Nanobody design against a MoaD/ThiS family protein

The target is a MoaD/ThiS family protein from the Asgard group.

Target sequence: MLIRFKSFGPLRRLLTTSELTLEMPEDATVNDVIHTIIESSGSDARQLLYDSGKFSGNFIVLVNKTDVDRLDGLNTRLSPGDQVIVLPHVQGG

Starting nanobody, numbered sequentially along the chain: QVQLQESGGGLVQAGGSLRLSCAASGSDFPFSPMGWYRQAPGKQREFVAISLPRPKAYAGSVKGRFTISRDNAKNTVYLQMNSLEPEDTAVYYCNVGDGSNDYWGQGTQVTVSA

In silico complex, binder last:
């Protein structure tokens, strides 16, 4: 299935393109997308997105404009044509 | 020990096709990400495509024109490039990651003439 990916802020600066097209397995989750993106951009992206093995609270992940925290988190399953967006989260630290 | 051998580059007219190959030796990478990057003169090296065991990702600029594939039995990754444009002119580099190290090929020149 085809998934669209878009990034903003610090992650956009690490990627050489702000938009990616992903060909994902039919059972793919948001976590699988994040992992694929990290592999396409190298260890700097992993260090930006993860803190001590946990996904950083400094980022919001959307699936079709819905925050994954209102879904199944990073385990949220994807459908063909979904858009995944990673945004900086503006909060105190 | 690990060596990446790239092939398939060359000169092609706009609208043409090329297929790049990158064979890895010295180790087996059935689960490693394998990918392609390119660098045009005076520009930053940019991502083109990557293949994990199942997922694939493409830069927006090559969507629908380029296809990445891999043959784990031959420890090889391929990039099929169709509908080539002069803007695709660059040195194309193969990359393989094993979690601890990144391995890079020496690059193969692709030149697309108008």
């Amino acid at each position: 299935m085809l998934i669209r990916f878009k990034s903003f802020g610090p992650l956009r600066r690490l990627l050489t393109t702000s938009e990616l097209t992903l060909e994902m397995p039919e059972d793919a989750t948001v976590n699988d997308v994040i992992h694929t993106i990290i592999e396409s951009s190298g260890s700097d992206a992993r260090q930006l997105l993860y803190d001590s093995g946990k996904f950083s609270g400094n980022f919001i992940v959307l699936v079709n404009k819905t925050d994954v925290d209102r879904l199944d988190g990073l385990n949220t399953r994807l459908s063909p044509g979904d858009q995944v967006i990673v945004l900086p989260h503006v909060q105190g630290g | 020990q690990v060596q990446l051998q790239e092939s398939g580059g060359g000169l092609v007219q706009a609208g043409g096709s090329l297929r790049l190959s990158c064979a890895a030796s010295g180790s087996d990478f059935p689960f490693s990400p394998m990918g392609w990057y390119r660098q045009a003169p005076g520009k930053q090296r940019e991502f083109v495509a990557i293949s994990l065991p199942r997922p694939k990702a493409y830069a927006g600029s090559v969507k629908g024109r380029f296809t990445i594939s891999r043959d784990n039995a031959k420890n090889t990754v391929y990039l099929q490039m169709n509908s080539l444009e002069p803007e695709d002119t660059a040195v194309y580099y193969c990359n393989v990651g094993d979690g601890s190290n990144d391995y890079w090929g020496q690059g193969t020149q692709v030149t697309v003439s108008a």

Nothing here is measured; every structure and every effect on binding is a computed prediction.

1. Problem: With the starting nanobody as the baseline, do Ser32Tyr and Gly97Lys increase predicted binding, decrease it or leave it unchanged? Solution: They increase it greatly, and both enter the baseline. In CDR3, Lys97 reaches the target's helical Ser40, where glycine made no lasting contact. CDR1 position 32 makes none before or after, and binder Arg54 loses a salt bridge to target Asp27. Lysine is the likelier contributor, but the two replacements are not separated.

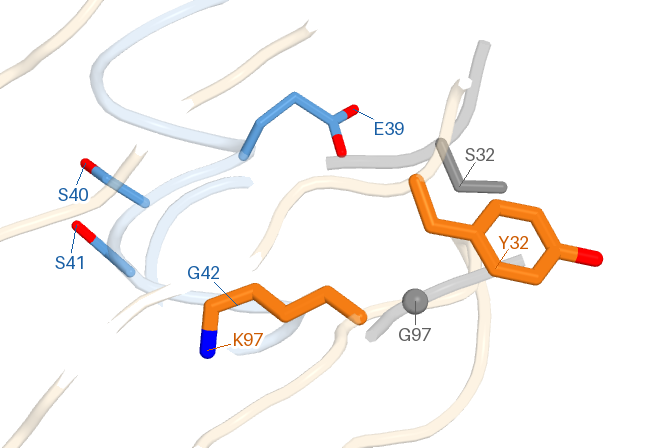
Gly97Lys, made with Ser32Tyr, near target Glu39, Ser40 and Ser41, with old side chains gray, new ones orange and target residues blue. The close-ups each come from a single predicted structure, whose polar contacts are dashed; some don't hold up in repeat predictions, and the text doesn't count them.

2. Problem: Is Pro55Ala predicted to give a stronger binder, a weaker binder or no change? Solution: A stronger binder, which becomes the baseline. This CDR2 proline rests against target Met24, while alanine only grazes Glu23, Met24 and Thr36. A smaller residue may let the loop settle more comfortably.

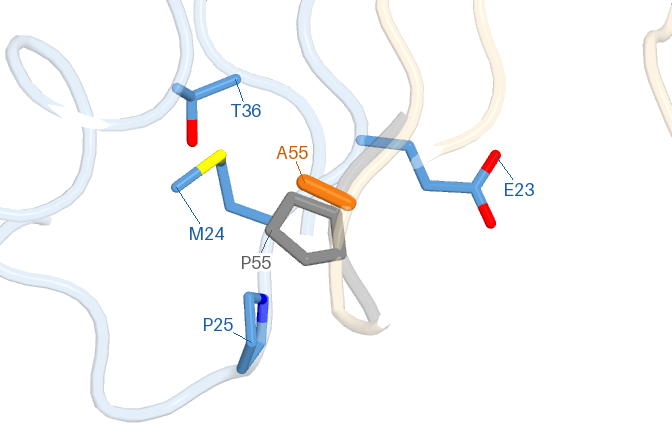
Pro55Ala beside target Glu23, Met24, Pro25 and Thr36.

3. Problem: Following Ala59Val, how does modelled binding compare with the baseline? Solution: It is comparable, so Ala59 stays. Valine turns a faint CDR2 contact with target Thr17 into a firm one, but binder Phe47 loses its backbone hydrogen bond to target Thr16. The two effects may cancel.

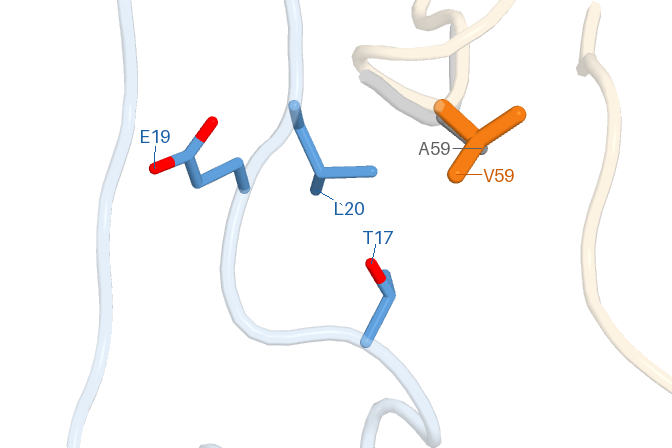
Ala59Val beside target Thr17, Glu19 and Leu20.

4. Problem: If we make Pro33Ala, do we lose predicted affinity? Solution: No, it holds about level, and the baseline stands. CDR1 loses proline's light touch on target Glu39, and binder Lys97 eases off target Ser40. In apparent compensation, binder Tyr32 engages target His35 and Glu39, and binder Tyr37 hydrogen-bonds to the Ser40 backbone.

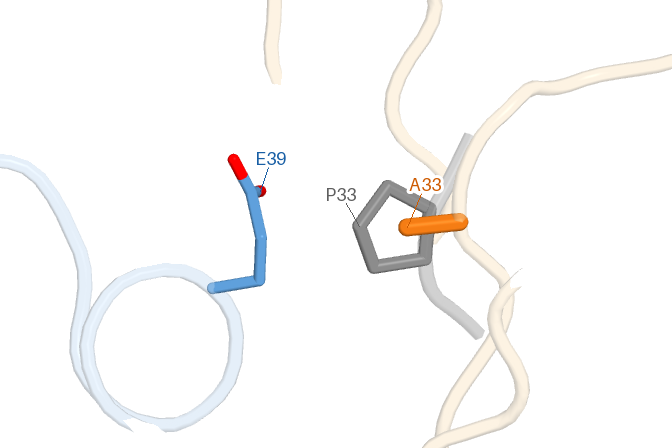
Pro33Ala beside target Glu39.

5. Problem: How does Lys97Leu alter predicted recognition of the target? Solution: Recognition worsens sharply, so Lys97 stays. Both side chains lie against target Ser40, so that contact cannot explain the drop. Lysine's positive charge may suit this polar end of the helix, near acidic Glu39, in a way that leucine's hydrocarbon cannot.

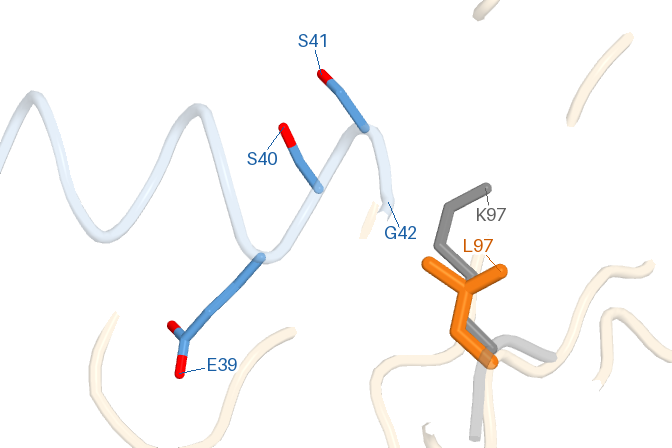
Lys97Leu beside target Glu39, Ser40, Ser41 and Gly42.

6. Problem: How would you classify the predicted effect of Arg54Thr with Tyr58Phe on binding? Solution: Essentially unchanged, and neither CDR2 replacement is kept. Threonine only skims target Glu23 and Pro25, giving up arginine's closer hold on Pro25 and a salt bridge to Asp27 that comes and goes between models. Phe58 keeps the backbone hydrogen bond to target Thr21, though binder Lys63 loses contact there. Neither the salt bridge nor the tyrosine hydroxyl looks essential.

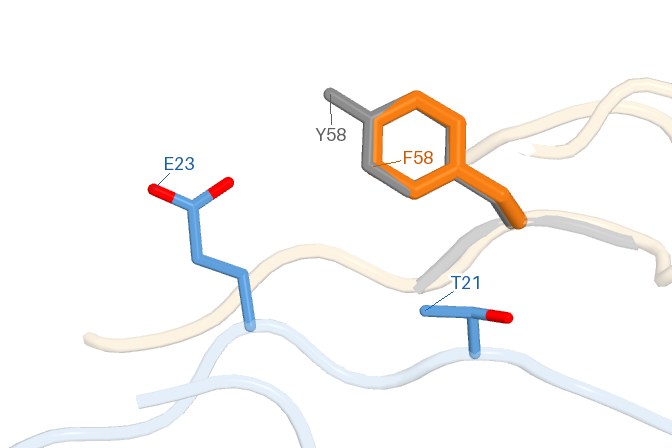
Tyr58Phe beside target Thr21 and Glu23.

7. Problem: Does Tyr58Asn with Gly99Ala sort as stronger, weaker or no change in the prediction? Solution: Weaker, and the pair is dropped. Asn58 retains the backbone bond to target Thr21, and Ala99 in CDR3 loses glycine's faint contact with target Ser43. Binder Lys63 again leaves Thr21, a loss tolerated in trial 6. The cost could lie in removing the aromatic ring or the flexible glycine.

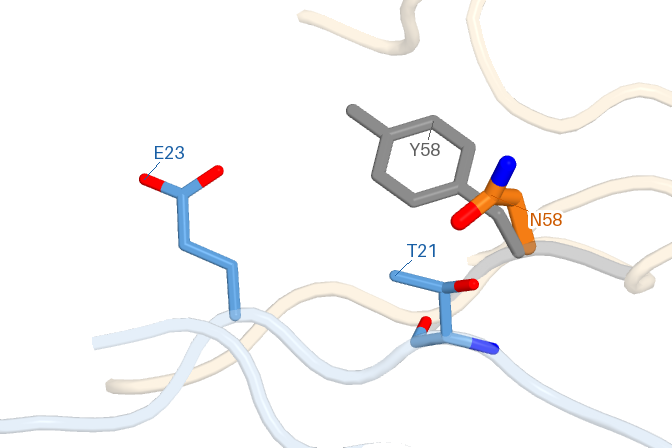
Tyr58Asn beside target Thr21 and Glu23.

8. Problem: After Ala57Val, how is the nanobody expected to bind relative to the baseline? Solution: Better, and Val57 is carried forward. Alanine only brushes target Thr21, Leu22 and Ser40, whereas valine nestles against Leu20 and Leu22. Binder Leu52 also gains contact with target Ser40. The two extra methyl groups probably fill a hydrophobic space between the target's strand and helix.

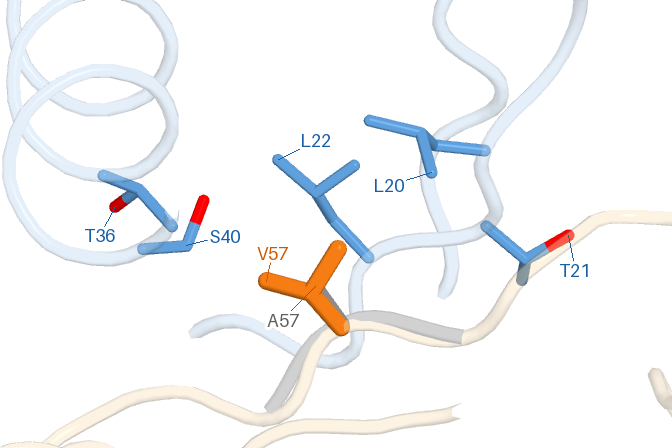
Ala57Val among target Leu20, Thr21, Leu22, Thr36 and Ser40.

9. Problem: Do Phe29Tyr, Pro53Thr, Gly99Ile and Ser100Ala together cost predicted affinity? Solution: Yes, affinity falls, and all four are discarded. Positions 29 and 100 make no lasting target contact either way. Thr53 gains a slight touch on target Glu39, Ile99 loses one on Ser43, and binder Arg54 regains its salt bridge to Asp27. These contacts do not explain the decline, though both losing sets so far remove Gly99.

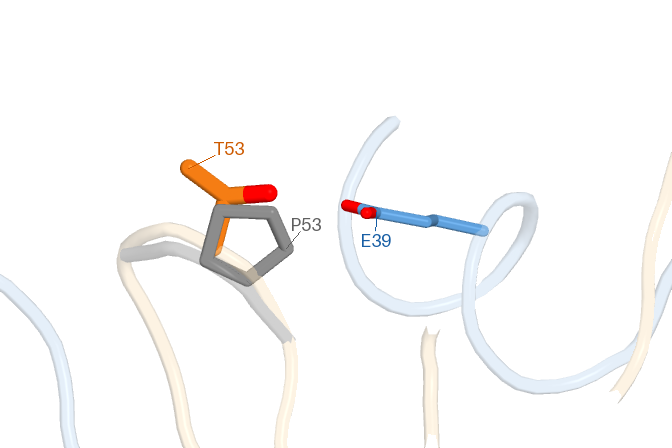
Pro53Thr beside target Glu39.

10. Problem: What do Lys56Leu and Asn101Gly do to modelled recognition? Solution: It is about the same, so the baseline stands. In CDR2, leucine lies along target Glu23 and hydrogen-bonds to it backbone to backbone, just as lysine does. Position 101 in CDR3 stays off the interface. A positive charge beside Glu23 appears dispensable.

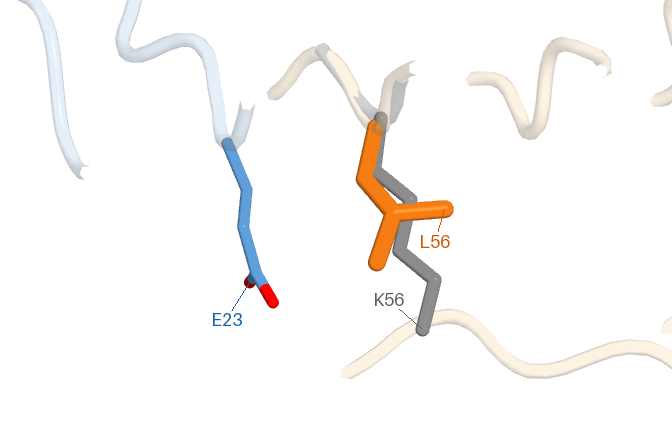
Lys56Leu beside target Glu23.

11. Problem: Is predicted binding increased, decreased or unchanged by Tyr32Leu, Pro33Gly, Lys56Leu and Ser100Ala together? Solution: Increased, and all four join the baseline. Leu56 preserves both interactions with target Glu23, while Leu32, Gly33 and Ala100 have no lasting target contact. Pro33's slight touch on target Glu39 disappears, as does binder Leu52's contact with target Thr36. The contacts do not account for the gain, and no single replacement can take the credit.

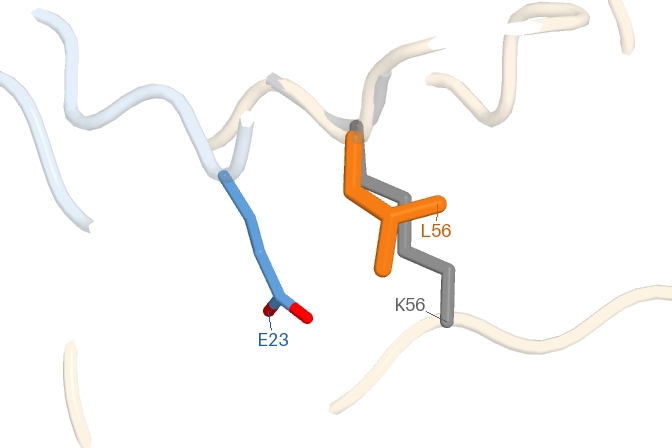
Lys56Leu, one of the four replacements, beside target Glu23.

12. Problem: Which predicted bin takes Ala55Leu: stronger, weaker or no change? Solution: Weaker, by a wide margin, so Ala55 stays. Leucine presses against target Met24, Pro25 and Thr36, where alanine makes only light contact, and binder Phe47 gains contact with target Thr17. Since alanine also beats proline, the likely lesson is that bulk here crowds the loop, even as it adds contacts.

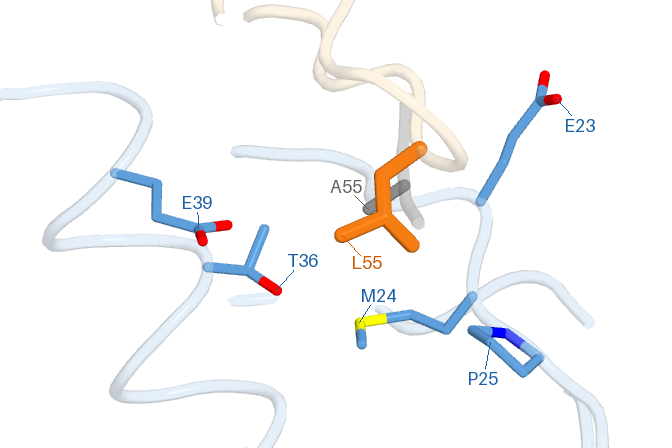
Ala55Leu among target Glu23, Met24, Pro25, Thr36 and Glu39.

13. Problem: With Arg54Asn, how does computed binding compare with the baseline? Solution: It is comparable, and Arg54 remains. Both side chains merely skim target Glu23, Met24 and Pro25. As in trial 6, this position seems to ask little of its side chain.

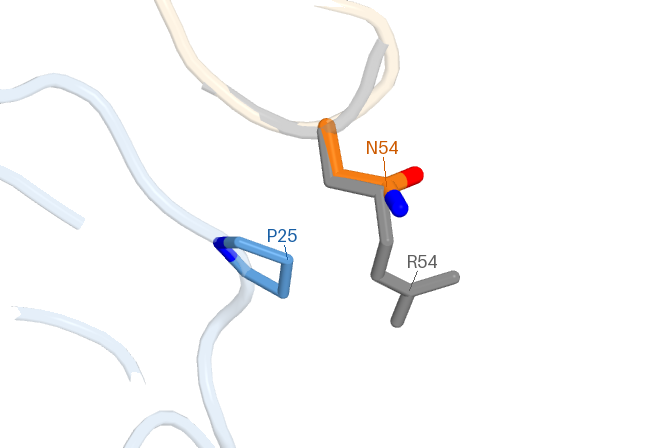
Arg54Asn beside target Pro25.

14. Problem: If we make Val57Tyr, is affinity expected to drop? Solution: Yes, steeply, and Val57 stays. Valine sits against target Leu20 and Leu22, but the tyrosine variant cannot be placed reliably on the target, so its contacts are uncertain. The ring is probably too large for the space.

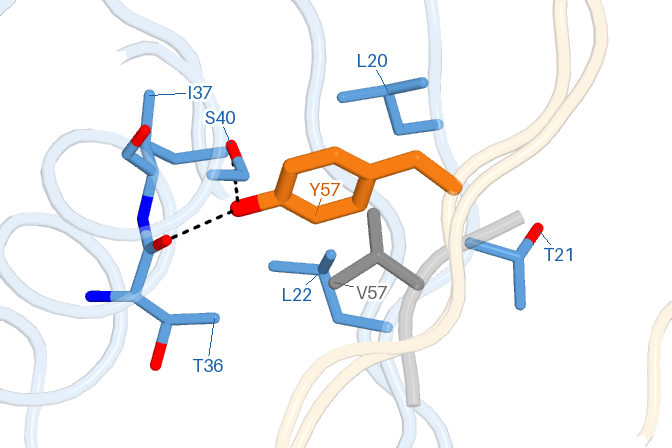
Val57Tyr with target Leu20, Leu22, Thr36, Ile37 and Ser40.

15. Problem: How does Leu56Ile change predicted recognition? Solution: Hardly at all, and Leu56 remains. Isoleucine keeps the backbone hydrogen bond and side-chain contact with target Glu23. Lysine, leucine and isoleucine all do so, suggesting that backbone pairing matters more here than side-chain identity.

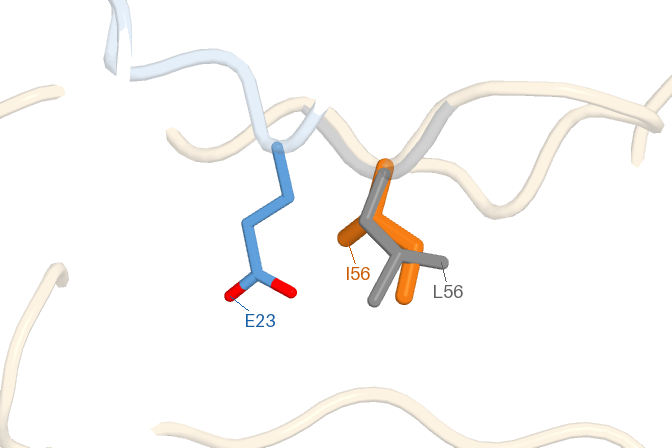
Leu56Ile beside target Glu23.

16. Problem: Does Lys97His raise, lower or preserve modelled binding? Solution: It lowers it, so Lys97 stays. In this baseline, lysine lightly touches target Glu39, Ser40 and Ser41, while histidine hydrogen-bonds to the Glu39 backbone. That bond may only partly compensate for replacing a long, charged side chain with a mostly neutral ring.

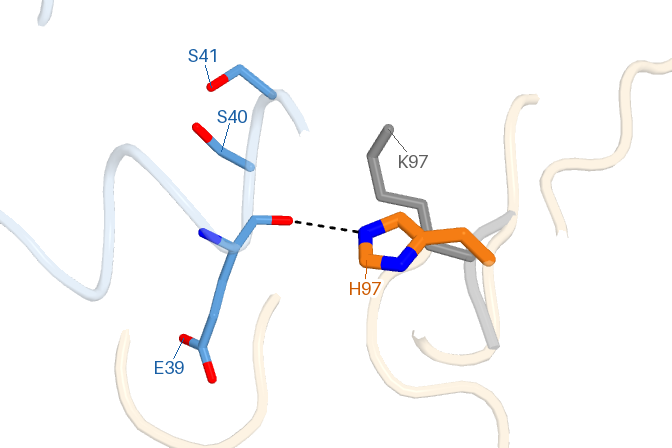
Lys97His beside target Glu39, Ser40 and Ser41.

17. Problem: Should Val57Ser be sorted as a predicted stronger binder, weaker binder or no change? Solution: A much weaker binder, and it is set aside. Valine's close fit against target Leu20 and Leu22 gives way to glancing contacts with those residues and Thr21. Serine probably underfills the space and puts a hydroxyl in greasy surroundings.

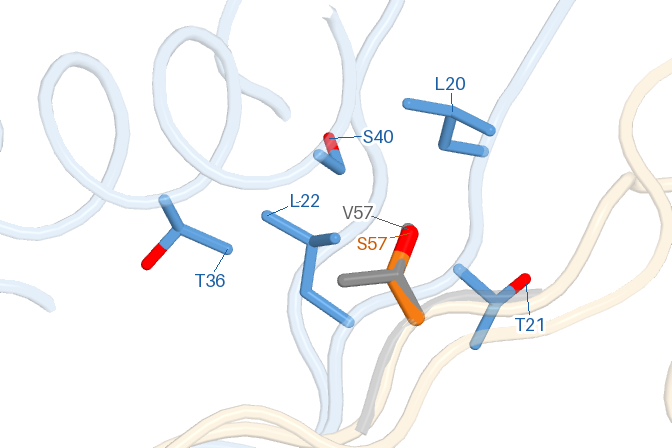
Val57Ser among target Leu20, Thr21, Leu22, Thr36 and Ser40.

18. Problem: Following Leu52Arg, how does predicted binding compare with the baseline? Solution: It is worse, so Leu52 stays. This CDR2 leucine rests on target Glu39 and Ser40. Arginine keeps contact with Glu39 and adds a salt bridge and a hydrogen bond to its backbone, but loses Ser40. The new polar bonds may not repay the cost of shedding water and giving up leucine's fit.

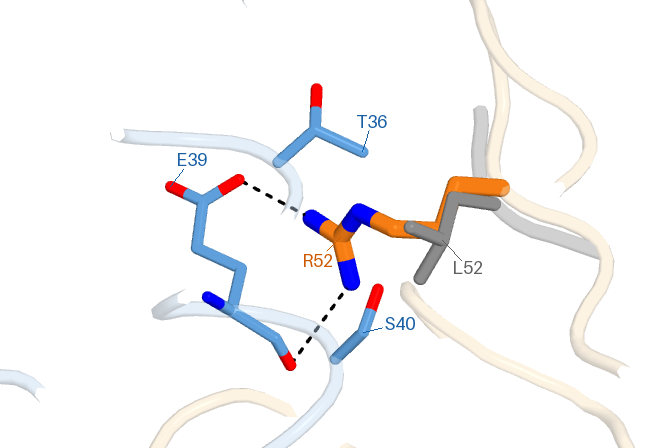
Leu52Arg beside target Thr36, Glu39 and Ser40.

19. Problem: Does Lys97Asn sacrifice predicted affinity? Solution: Yes, a great deal, and Lys97 is retained. Lysine brushes target Glu39, Ser40 and Ser41, while the shorter asparagine only grazes Glu39. With leucine and histidine also falling short, reach combined with positive charge is a plausible requirement, although no salt bridge is seen.

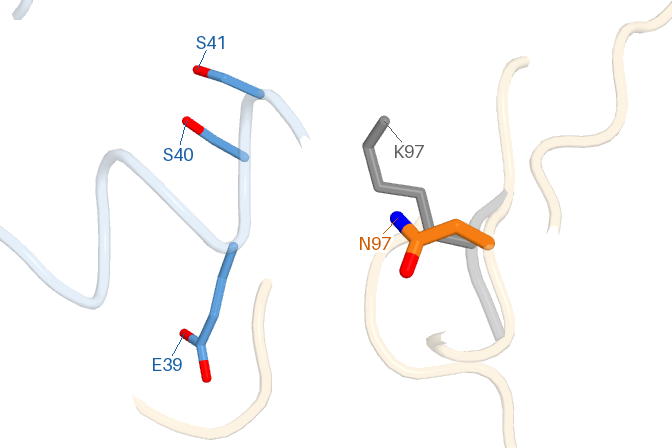
Lys97Asn beside target Glu39, Ser40 and Ser41.

The best design is the baseline from trial 11, carrying Ser32Leu, Pro33Gly, Pro55Ala, Lys56Leu, Ala57Val, Gly97Lys and Ser100Ala. It is predicted to bind far better than the start, with a confidently modelled interface.

Final sequence: QVQLQESGGGLVQAGGSLRLSCAASGSDFPFLGMGWYRQAPGKQREFVAISLPRALVYAGSVKGRFTISRDNAKNTVYLQMNSLEPEDTAVYYCNVKDGANDYWGQGTQVTVSA

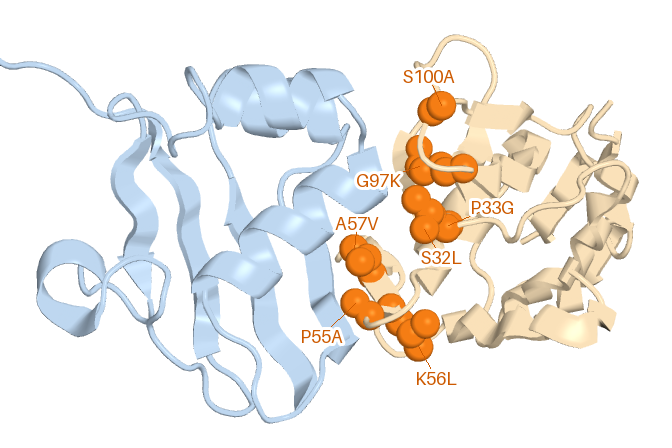
The final complex, with the target pale blue, the binder pale orange and side chains that differ from the start as orange spheres.

The predictions favor a binder that pairs with the target's strand and leans on the neighboring helix. Binder Leu56, Tyr58 and Gly60 form backbone hydrogen bonds with target Glu23, Thr21 and Glu19. From the framework, Phe47 bonds to target Thr16 and covers Leu20, and Lys63 meets Thr21. Binder Ile50 and Leu52 rest on the helix at Ser40, with Leu52 also reaching Glu39.

The clearest predicted preferences are a compact hydrophobic valine at binder position 57, against target Leu20 and Leu22, a small alanine at 55 and a long, positive lysine at 97. Leucine is favored over arginine at 52. Positions 54 and 56 are tolerant, while an aromatic at 58 and glycine at 99 are cautious choices, since neither was tested alone. The predictions disfavor bulk at 55, a large ring or small polar residue at 57, and uncharged substitutes at 97. They also warn against trusting an added contact, hydrogen bond or salt bridge when the side chain that makes it may fit less well.